An aspartate near the end of a helix, met by several heavy-chain side chains at once, marks the site that this antibody Fv covers on an Hpt domain-containing protein from unclassified Anaerocolumna. All structures and binding effects described here are model predictions, not experimental results.

Target sequence: MDEIIVDIYSFRKDAGLDYDTLKELYFIFAEEIIQEKNEINTYLEQNKAEELLPVVHKMKGIASSYRTPVILEIAVGLESKLKNKDFDTLEPVINQLNKAIAQVADAIALYFQN

Starting design: VH: QVQLQQPGTDLVKPGASVKLSCKASGYDFTYEIMHWVKQRPGQGLEWIGNIYPYIDLINQNEKFKNKATLTVDKSSSTAYMHLSSLTSEDSAVYYCAINVYYNEYWGQGTTLTVSS VL: DIVMTQSQKFMSTSVGDRVSVTCKASQNIGNYLAWYQQKPGQSPKALIYSASTRYSGVPDRFTGSGSGTDFTLTISDVQSEDLTEYFCEQGYNLPFTFGGGTKLEIK

Modelled complex:
Amino acid sequence: MDEIIVDIYSFRKDAGLDYDTLKELYFIFAEEIIQEKNEINTYLEQNKAEELLPVVHKMKGIASSYRTPVILEIAVGLESKLKNKDFDTLEPVINQLNKAIAQVADAIALYFQN
Amino acid sequence: QVQLQQPGTDLVKPGASVKLSCKASGYDFTYEIMHWVKQRPGQGLEWIGNIYPYIDLINQNEKFKNKATLTVDKSSSTAYMHLSSLTSEDSAVYYCAINVYYNEYWGQGTTLTVSS
Amino acid sequence: DIVMTQSQKFMSTSVGDRVSVTCKASQNIGNYLAWYQQKPGQSPKALIYSASTRYSGVPDRFTGSGSGTDFTLTISDVQSEDLTEYFCEQGYNLPFTFGGGTKLEIK
Repeated sequence: MDEIIVDIYSFRKDAGLDYDTLKELYFIFAEEIIQEKNEINTYLEQNKAEELLPVVHKMKGIASSYRTPVILEIAVGLESKLKNKDFDTLEPVINQLNKAIAQVADAIALYFQN
Repeated sequence: QVQLQQPGTDLVKPGASVKLSCKASGYDFTYEIMHWVKQRPGQGLEWIGNIYPYIDLINQNEKFKNKATLTVDKSSSTAYMHLSSLTSEDSAVYYCAINVYYNEYWGQGTTLTVSS
Repeated sequence: DIVMTQSQKFMSTSVGDRVSVTCKASQNIGNYLAWYQQKPGQSPKALIYSASTRYSGVPDRFTGSGSGTDFTLTISDVQSEDLTEYFCEQGYNLPFTFGGGTKLEIK
């Protein structure tokens, strides 16, 4: 894992937001990726792998925007597998994604603790 | 291939309005912040503002609040800047720019000339 | 607004030299500093972000340094294509602001 789990500095620099607005957006982002994680795991448990693509595509987009390379890298790979209908290899990648989401959520909470 | 396409020139009369465009390709337009920058001939660069399409967030330099209006059309991946009440002071090159994939990309700029 | 000052508008140098372009911020901006190159008739090209980190594809001869208020772009082994204009930009607070530019010219 590289030294940057979530690059809040890069997003702040690009957006130009103050601390309170940045904190609010990152907490919304954290809740959003956790909700998407729950959707992904539910679809996997229900053997509905074909429903994953819209969720993974959205997660890729917001991870790019919020500068979370650990999630972005995994989401790109997962999206590629889903587009190619490579459904037999999803579970290890989704397990990696679940761990990355937990890491990112923890990093956001730590960054904005008072 | 990330690209930002801008019209090369636009000629307008004082007092008129103009809508400058920046068409994006090669990345997901909805999820990346776009910036607008002004450069007058032989002068430095001025940041006009930015727009984040996903949440419709706009930040704008106060200097331009009564001059420039930033909008997007997500369906065409196109950003717009509307300039009103044009004067010779508005004659400049106007750039759009983004940061994506840990790189920064600029349009080639639109040269706006405000002349009688 | 944060004022970014590039005190030298013109600097003379020669191919093969080392040259340093300076930029001063009117307040502490940490490392929220970027450097740009602009050739005549072209859009700006980003070289450095976070004061010292090169963008991908930027030659190693370009080095950014400094933090707080005083920043330097150093070009080692100057090439003919480097004889153009350089701007700094602060990304610390809105509105983002640019320095006035420094043109490198052949001696």

Binder residues carry H: (heavy chain) or L: (light chain) and are numbered sequentially along each chain. Target residues, such as that aspartate, Asp14, have no prefix. Each trial is compared with the working design, the best so far, which is initially the starting design.

Trial 1, H:E32N in CDR-H1, is predicted to weaken binding greatly. The glutamate forms a salt bridge with Arg67 and a hydrogen bond with Ser64, whereas the asparagine variant cannot be placed reliably. Losing the charge that complements Arg67 is a likely cause, and the mutation is dropped.

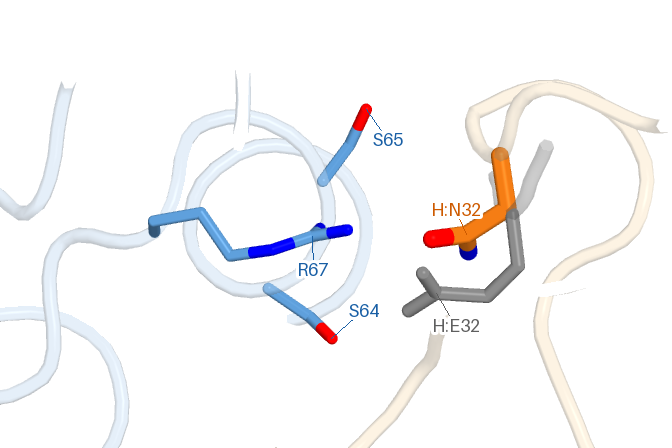
H:E32N beside Ser64, Ser65 and Arg67, with the old side chain in gray, the new one in orange and target residues in blue. Only one of the repeated predictions is pictured each time, with dashes for its possible hydrogen bonds; the discussion ignores those that don't recur across predictions.

In trial 2, L:G91H in CDR-L3, predicted binding is improved. Glycine only grazes Arg12 and Lys13, but histidine packs against Lys13, and L:Tyr32 gains a hydrogen bond to Arg12. The ring probably fills vacant space beside the long lysine side chain. This variant becomes the working design.

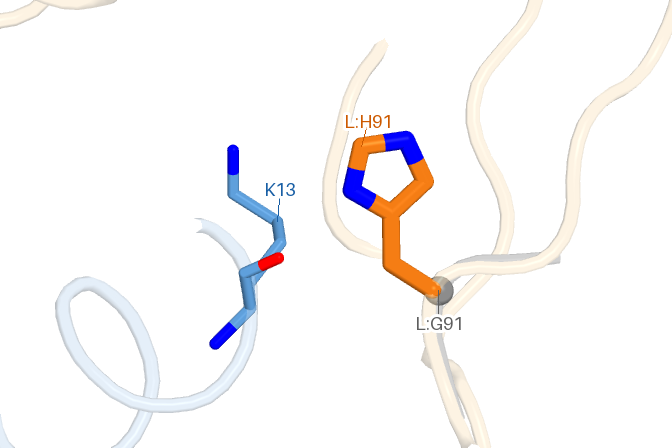
L:G91H beside Lys13.

Trial 3 pairs H:Y54H in CDR-H2 with L:L94H in CDR-L3, and predicted binding is sharply reduced. The tyrosine hydrogen-bonds to the target's Glu32 and Lys58 and packs against both and Ile62; the shorter histidine keeps no stable contact. L:His94 only skims Gly16, where leucine packs. The pose shifts, breaking hydrogen bonds to His57, Ser64 and the Asp14 backbone. Either mutation could be responsible, and neither is kept.

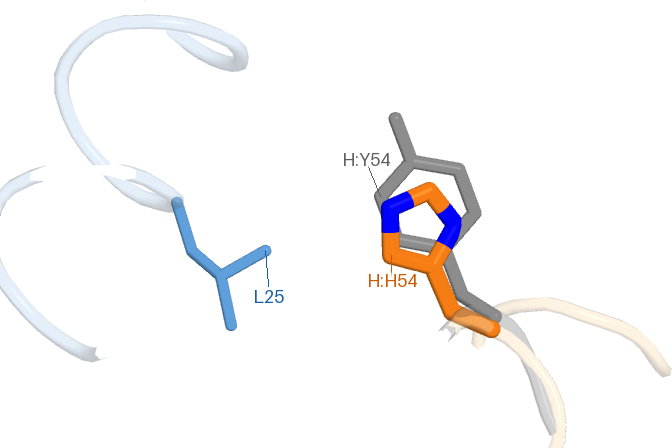
H:Y54H near Leu25, with the old binder superimposed on the new pose.

Trial 4, H:N99W in CDR-H3 with L:N31F in CDR-L1, is predicted to weaken binding. Tryptophan trades a hydrogen bond to Asp14 for packing on Lys13 and Asp14 and a backbone hydrogen bond to Arg67. Phenylalanine gives up the asparagine's hydrogen bonds and packing with Tyr9, and L:Tyr32 loses contacts with Arg12 and Lys13. The added bulk may disturb this polar patch, and the pair is discarded.

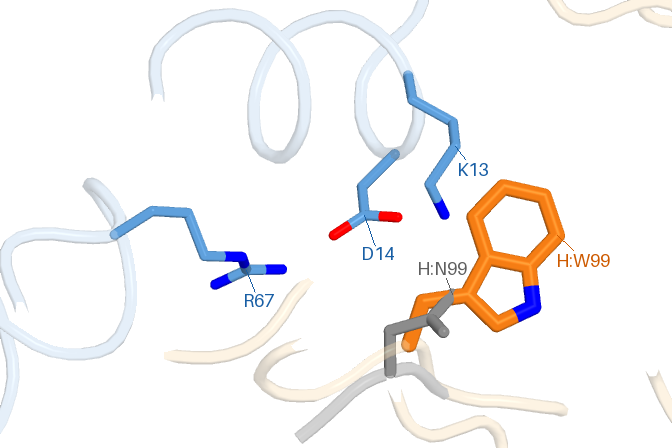
H:N99W beside Lys13, Asp14 and Arg67.

Trial 5 combines H:Y52L and H:I55L in CDR-H2 and is predicted to strengthen binding. The tyrosine packs on Phe11, Ser65 and Tyr66 and hydrogen-bonds to Ser65, while its replacement only brushes Phe11 and Ser65. H:Leu55 meets Leu25 as isoleucine does. Elsewhere, H:Asn99 exchanges its Asp14 hydrogen bond for a backbone bond to Arg67, L:Phe96 gains packing on Asp14, and H:Tyr54 stops packing on Lys58. These contacts do not clearly explain the gain. Both mutations enter the working design.

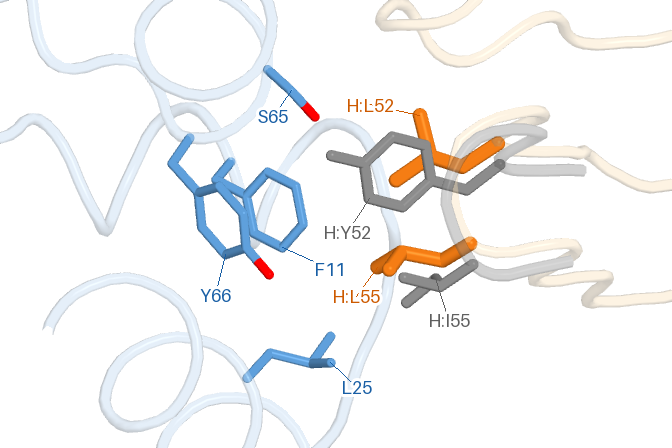
H:Y52L and H:I55L with Phe11, Leu25, Ser65 and Tyr66.

With L:N31S in CDR-L1, trial 6 leaves predicted binding essentially unchanged. Serine loses the asparagine's hydrogen bonds and most of its contact with Tyr9, while L:His91 gains a hydrogen bond to the Lys13 backbone. The bonds to Tyr9 appear dispensable, but with no gain the asparagine stays.

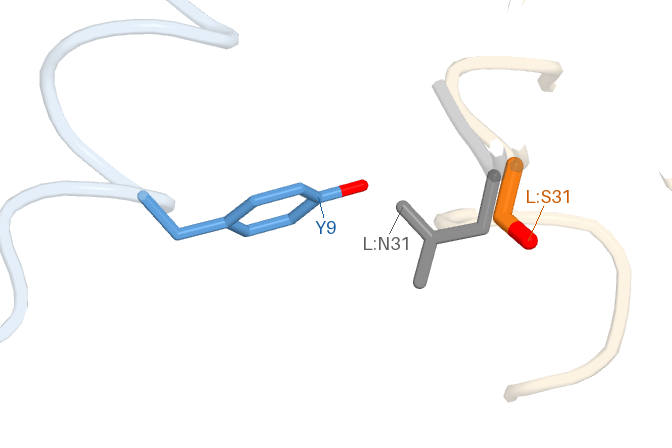
L:N31S beside Tyr9.

Trial 7, H:Y31T in CDR-H1, is predicted to weaken binding substantially. Threonine retains the packing on Gly61 and the backbone hydrogen bond to Ser65, but no longer reaches Ile62, and L:Tyr32 loses its packing on Lys13. A glycine leaves a flat patch on a helix, which a broad ring probably covers better than a short, branched side chain. Tyrosine is retained.

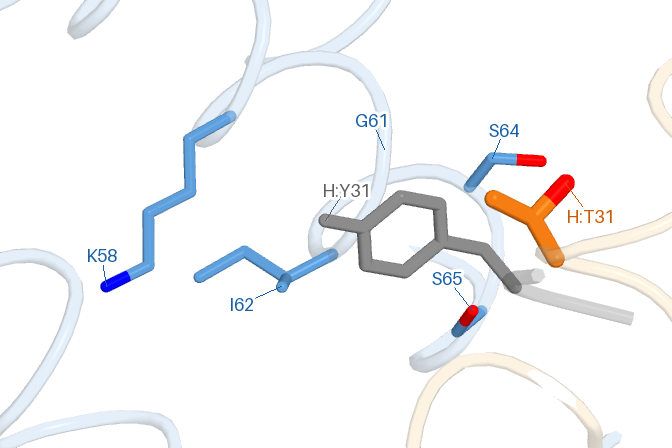
H:Y31T with Lys58, Gly61, Ile62, Ser64 and Ser65.

In trial 8, H:Y31I with the framework mutation L:Y49A, predicted binding is greatly reduced. The heavy-chain tyrosine covers Gly61 and Ile62, and the light-chain one lightly touches Lys13; no dependable pose emerges without them. Hydrophobicity alone may be insufficient at H:31, although the alanine could also contribute. Neither is carried forward.

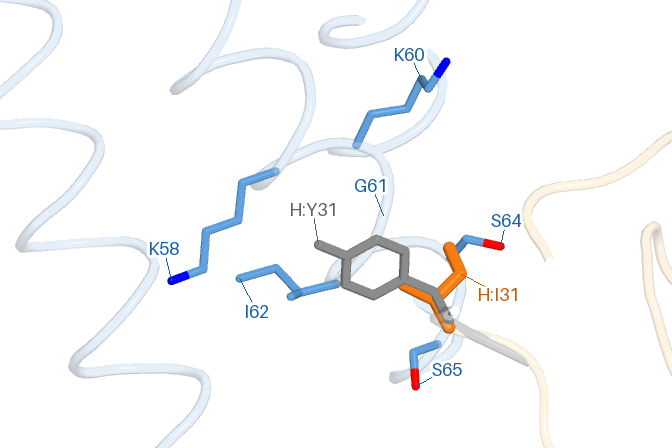
H:Y31I with Lys58, Lys60, Gly61, Ile62, Ser64 and Ser65, the variant being superimposed on the earlier design's pose.

For trial 9, H:L57K in CDR-H2 with L:L94F in CDR-L3, predicted binding is much reduced. The leucines pack on Leu17 and Gly16, respectively, in one target loop, and the variant's placement is uncertain. A charge beside nonpolar Leu17 or a bulkier group against Gly16 could each be unfavorable. Both leucines remain.

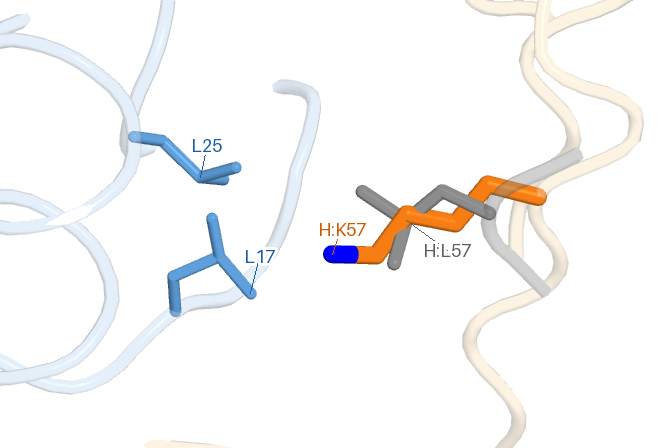
H:L57K near Leu17 and Leu25.

Trial 10, H:Y31D with L:Y49M, is predicted to weaken binding markedly. Aspartate packs on Gly61 and Ser64 and keeps the backbone bond to Ser65, but misses Ile62. Methionine, like tyrosine, only grazes Lys13. The hydrogen bonds from H:Tyr54 to the target's Glu32 and from H:Asn99 to Arg67 disappear. The result again fits a need for the ring at H:31, though two positions change, and the pair is set aside.

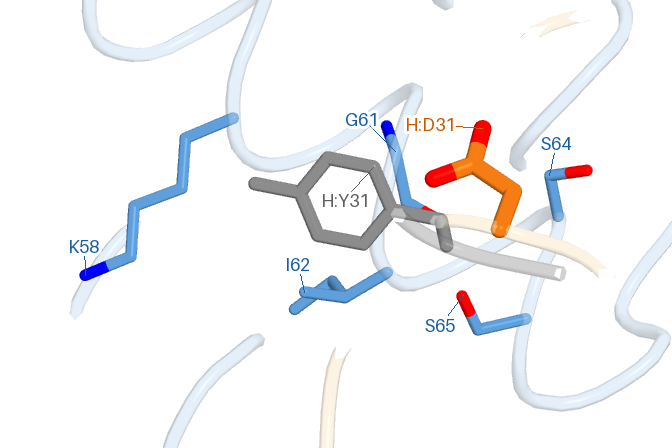
H:Y31D with Lys58, Gly61, Ile62, Ser64 and Ser65.

Predicted binding is reduced in trial 11, L:F96M in CDR-L3. Phenylalanine packs on Asp14 and Gly16, whereas methionine makes only glancing contact from Lys13 to Gly16. Despite some new packing elsewhere, H:Ile33, H:His35 and H:Asn50 all lose contacts with Asp14. The rigid ring may brace this part of the interface better than a flexible chain, and it stays in place.

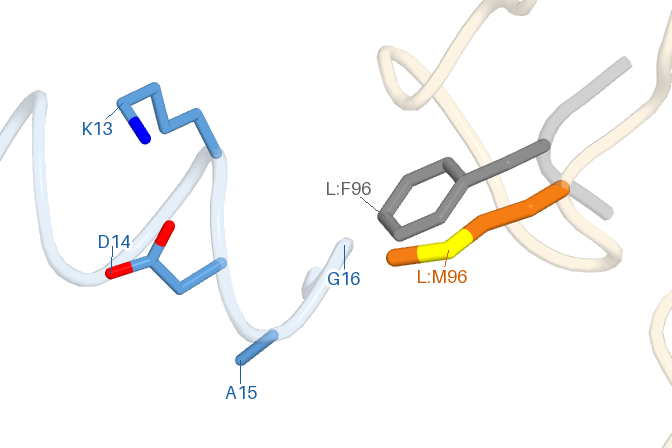
L:F96M with Lys13, Asp14, Ala15 and Gly16.

Trial 12, H:N99T in CDR-H3, has little effect on predicted binding. The hydrogen bond to Arg67 uses the binder's backbone and survives the substitution, while H:His35 loses its bond to Asp14. The working design stands.

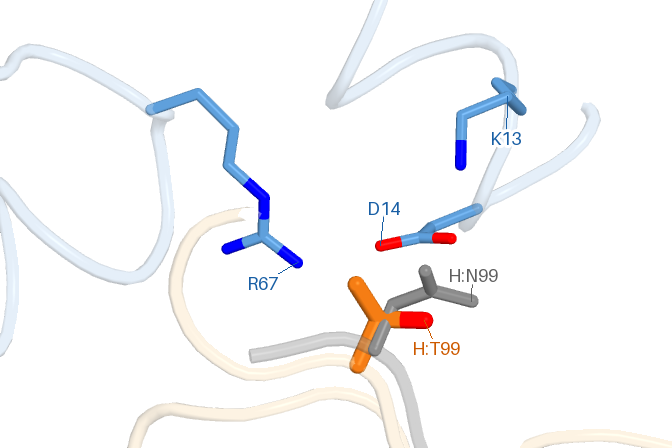
H:N99T beside Lys13, Asp14 and Arg67.

In trial 13, L:N31T, predicted binding is about the same. Threonine keeps a side-chain hydrogen bond to Tyr9 but loses the packing and backbone bond, and H:Tyr101 gains contact with Pro69. The position seems tolerant of small polar residues. The mutation is not adopted.

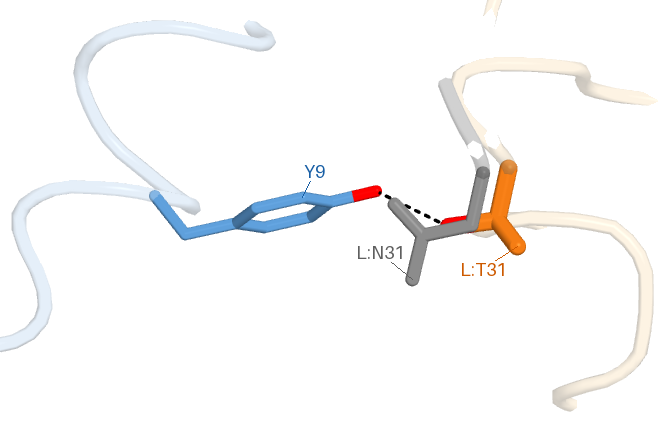
L:N31T beside Tyr9.

Trial 14 introduces H:Y101H in CDR-H3, with predicted binding largely unchanged. Tyrosine packs on Leu72, whereas histidine finds no persistent partner. H:Asn99 gains packing and a hydrogen bond with Asp14, which may offset the loss. The working design keeps its tyrosine.

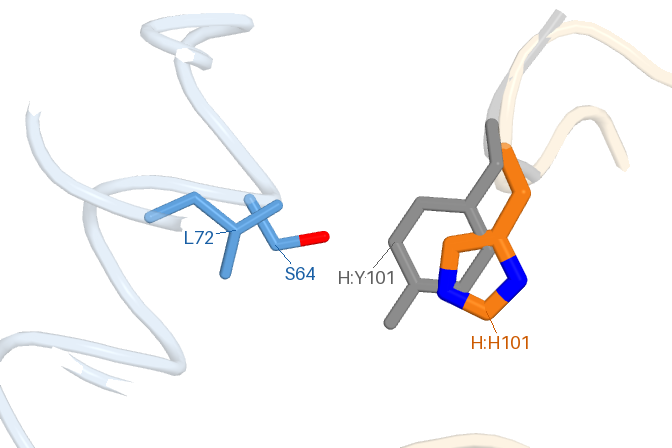
H:Y101H near Ser64 and Leu72.

Trial 15, H:N99T with H:Y102R in CDR-H3, is predicted to strengthen binding. Threonine keeps the backbone bond to Arg67 and packs on Asp14, while H:His35 loses its Asp14 bond. Arginine gives up the tyrosine's hydrogen bond to Asp7 and only brushes Ile4. Neighboring H:Tyr101 now hydrogen-bonds to Asp7 and packs on it and Ser10. Since H:N99T alone is neutral, the gain probably comes from H:Y102R or the combination, perhaps by resettling the loop. Both mutations are kept.

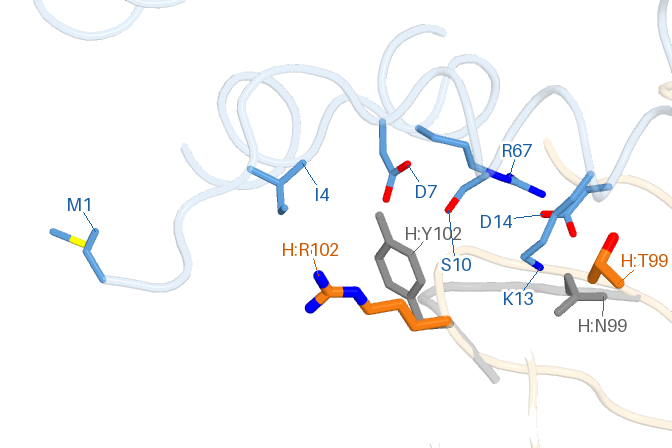
H:N99T and H:Y102R with Met1, Ile4, Asp7, Ser10, Lys13, Asp14 and Arg67.

This variant is the best overall, carrying L:G91H, H:Y52L, H:I55L, H:N99T and H:Y102R. Its interface is modelled with confidence, and predicted binding is greatly improved over the starting design.

Final design: VH: QVQLQQPGTDLVKPGASVKLSCKASGYDFTYEIMHWVKQRPGQGLEWIGNILPYLDLINQNEKFKNKATLTVDKSSSTAYMHLSSLTSEDSAVYYCAITVYRNEYWGQGTTLTVSS VL: DIVMTQSQKFMSTSVGDRVSVTCKASQNIGNYLAWYQQKPGQSPKALIYSASTRYSGVPDRFTGSGSGTDFTLTISDVQSEDLTEYFCEQHYNLPFTFGGGTKLEIK

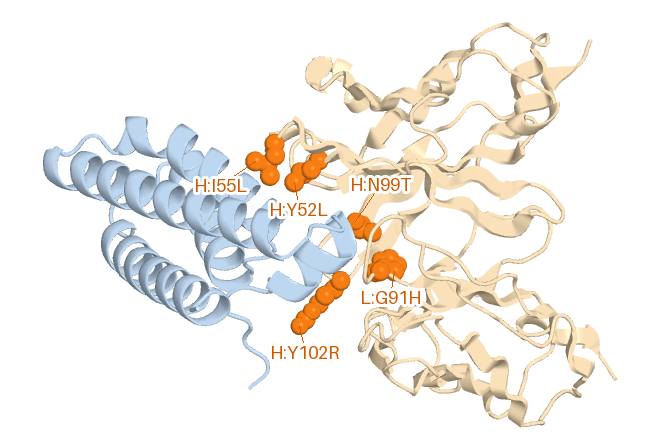
The final complex, with the target in pale blue, the binder in pale orange and side chains that differ from the start as orange spheres.

For this target, the predictions favor an acid at H:32 facing Arg67, a tyrosine at H:31 over Gly61 and Ile62, a histidine at L:91 against Lys13, and a phenylalanine at L:96 beside Asp14 and Gly16. Evidence from paired mutations also supports leucines at H:52 and H:55 near Phe11 and Leu25, threonine and arginine at H:99 and H:102, and retaining H:Tyr54, H:Leu57 and L:Leu94. Small polar side chains suffice at L:31. The predictions disfavor neutralizing H:32 or replacing the rings at H:31 and L:96 and, less certainly, placing a charge against Leu17 or bulky aromatics at H:99 and L:31 together.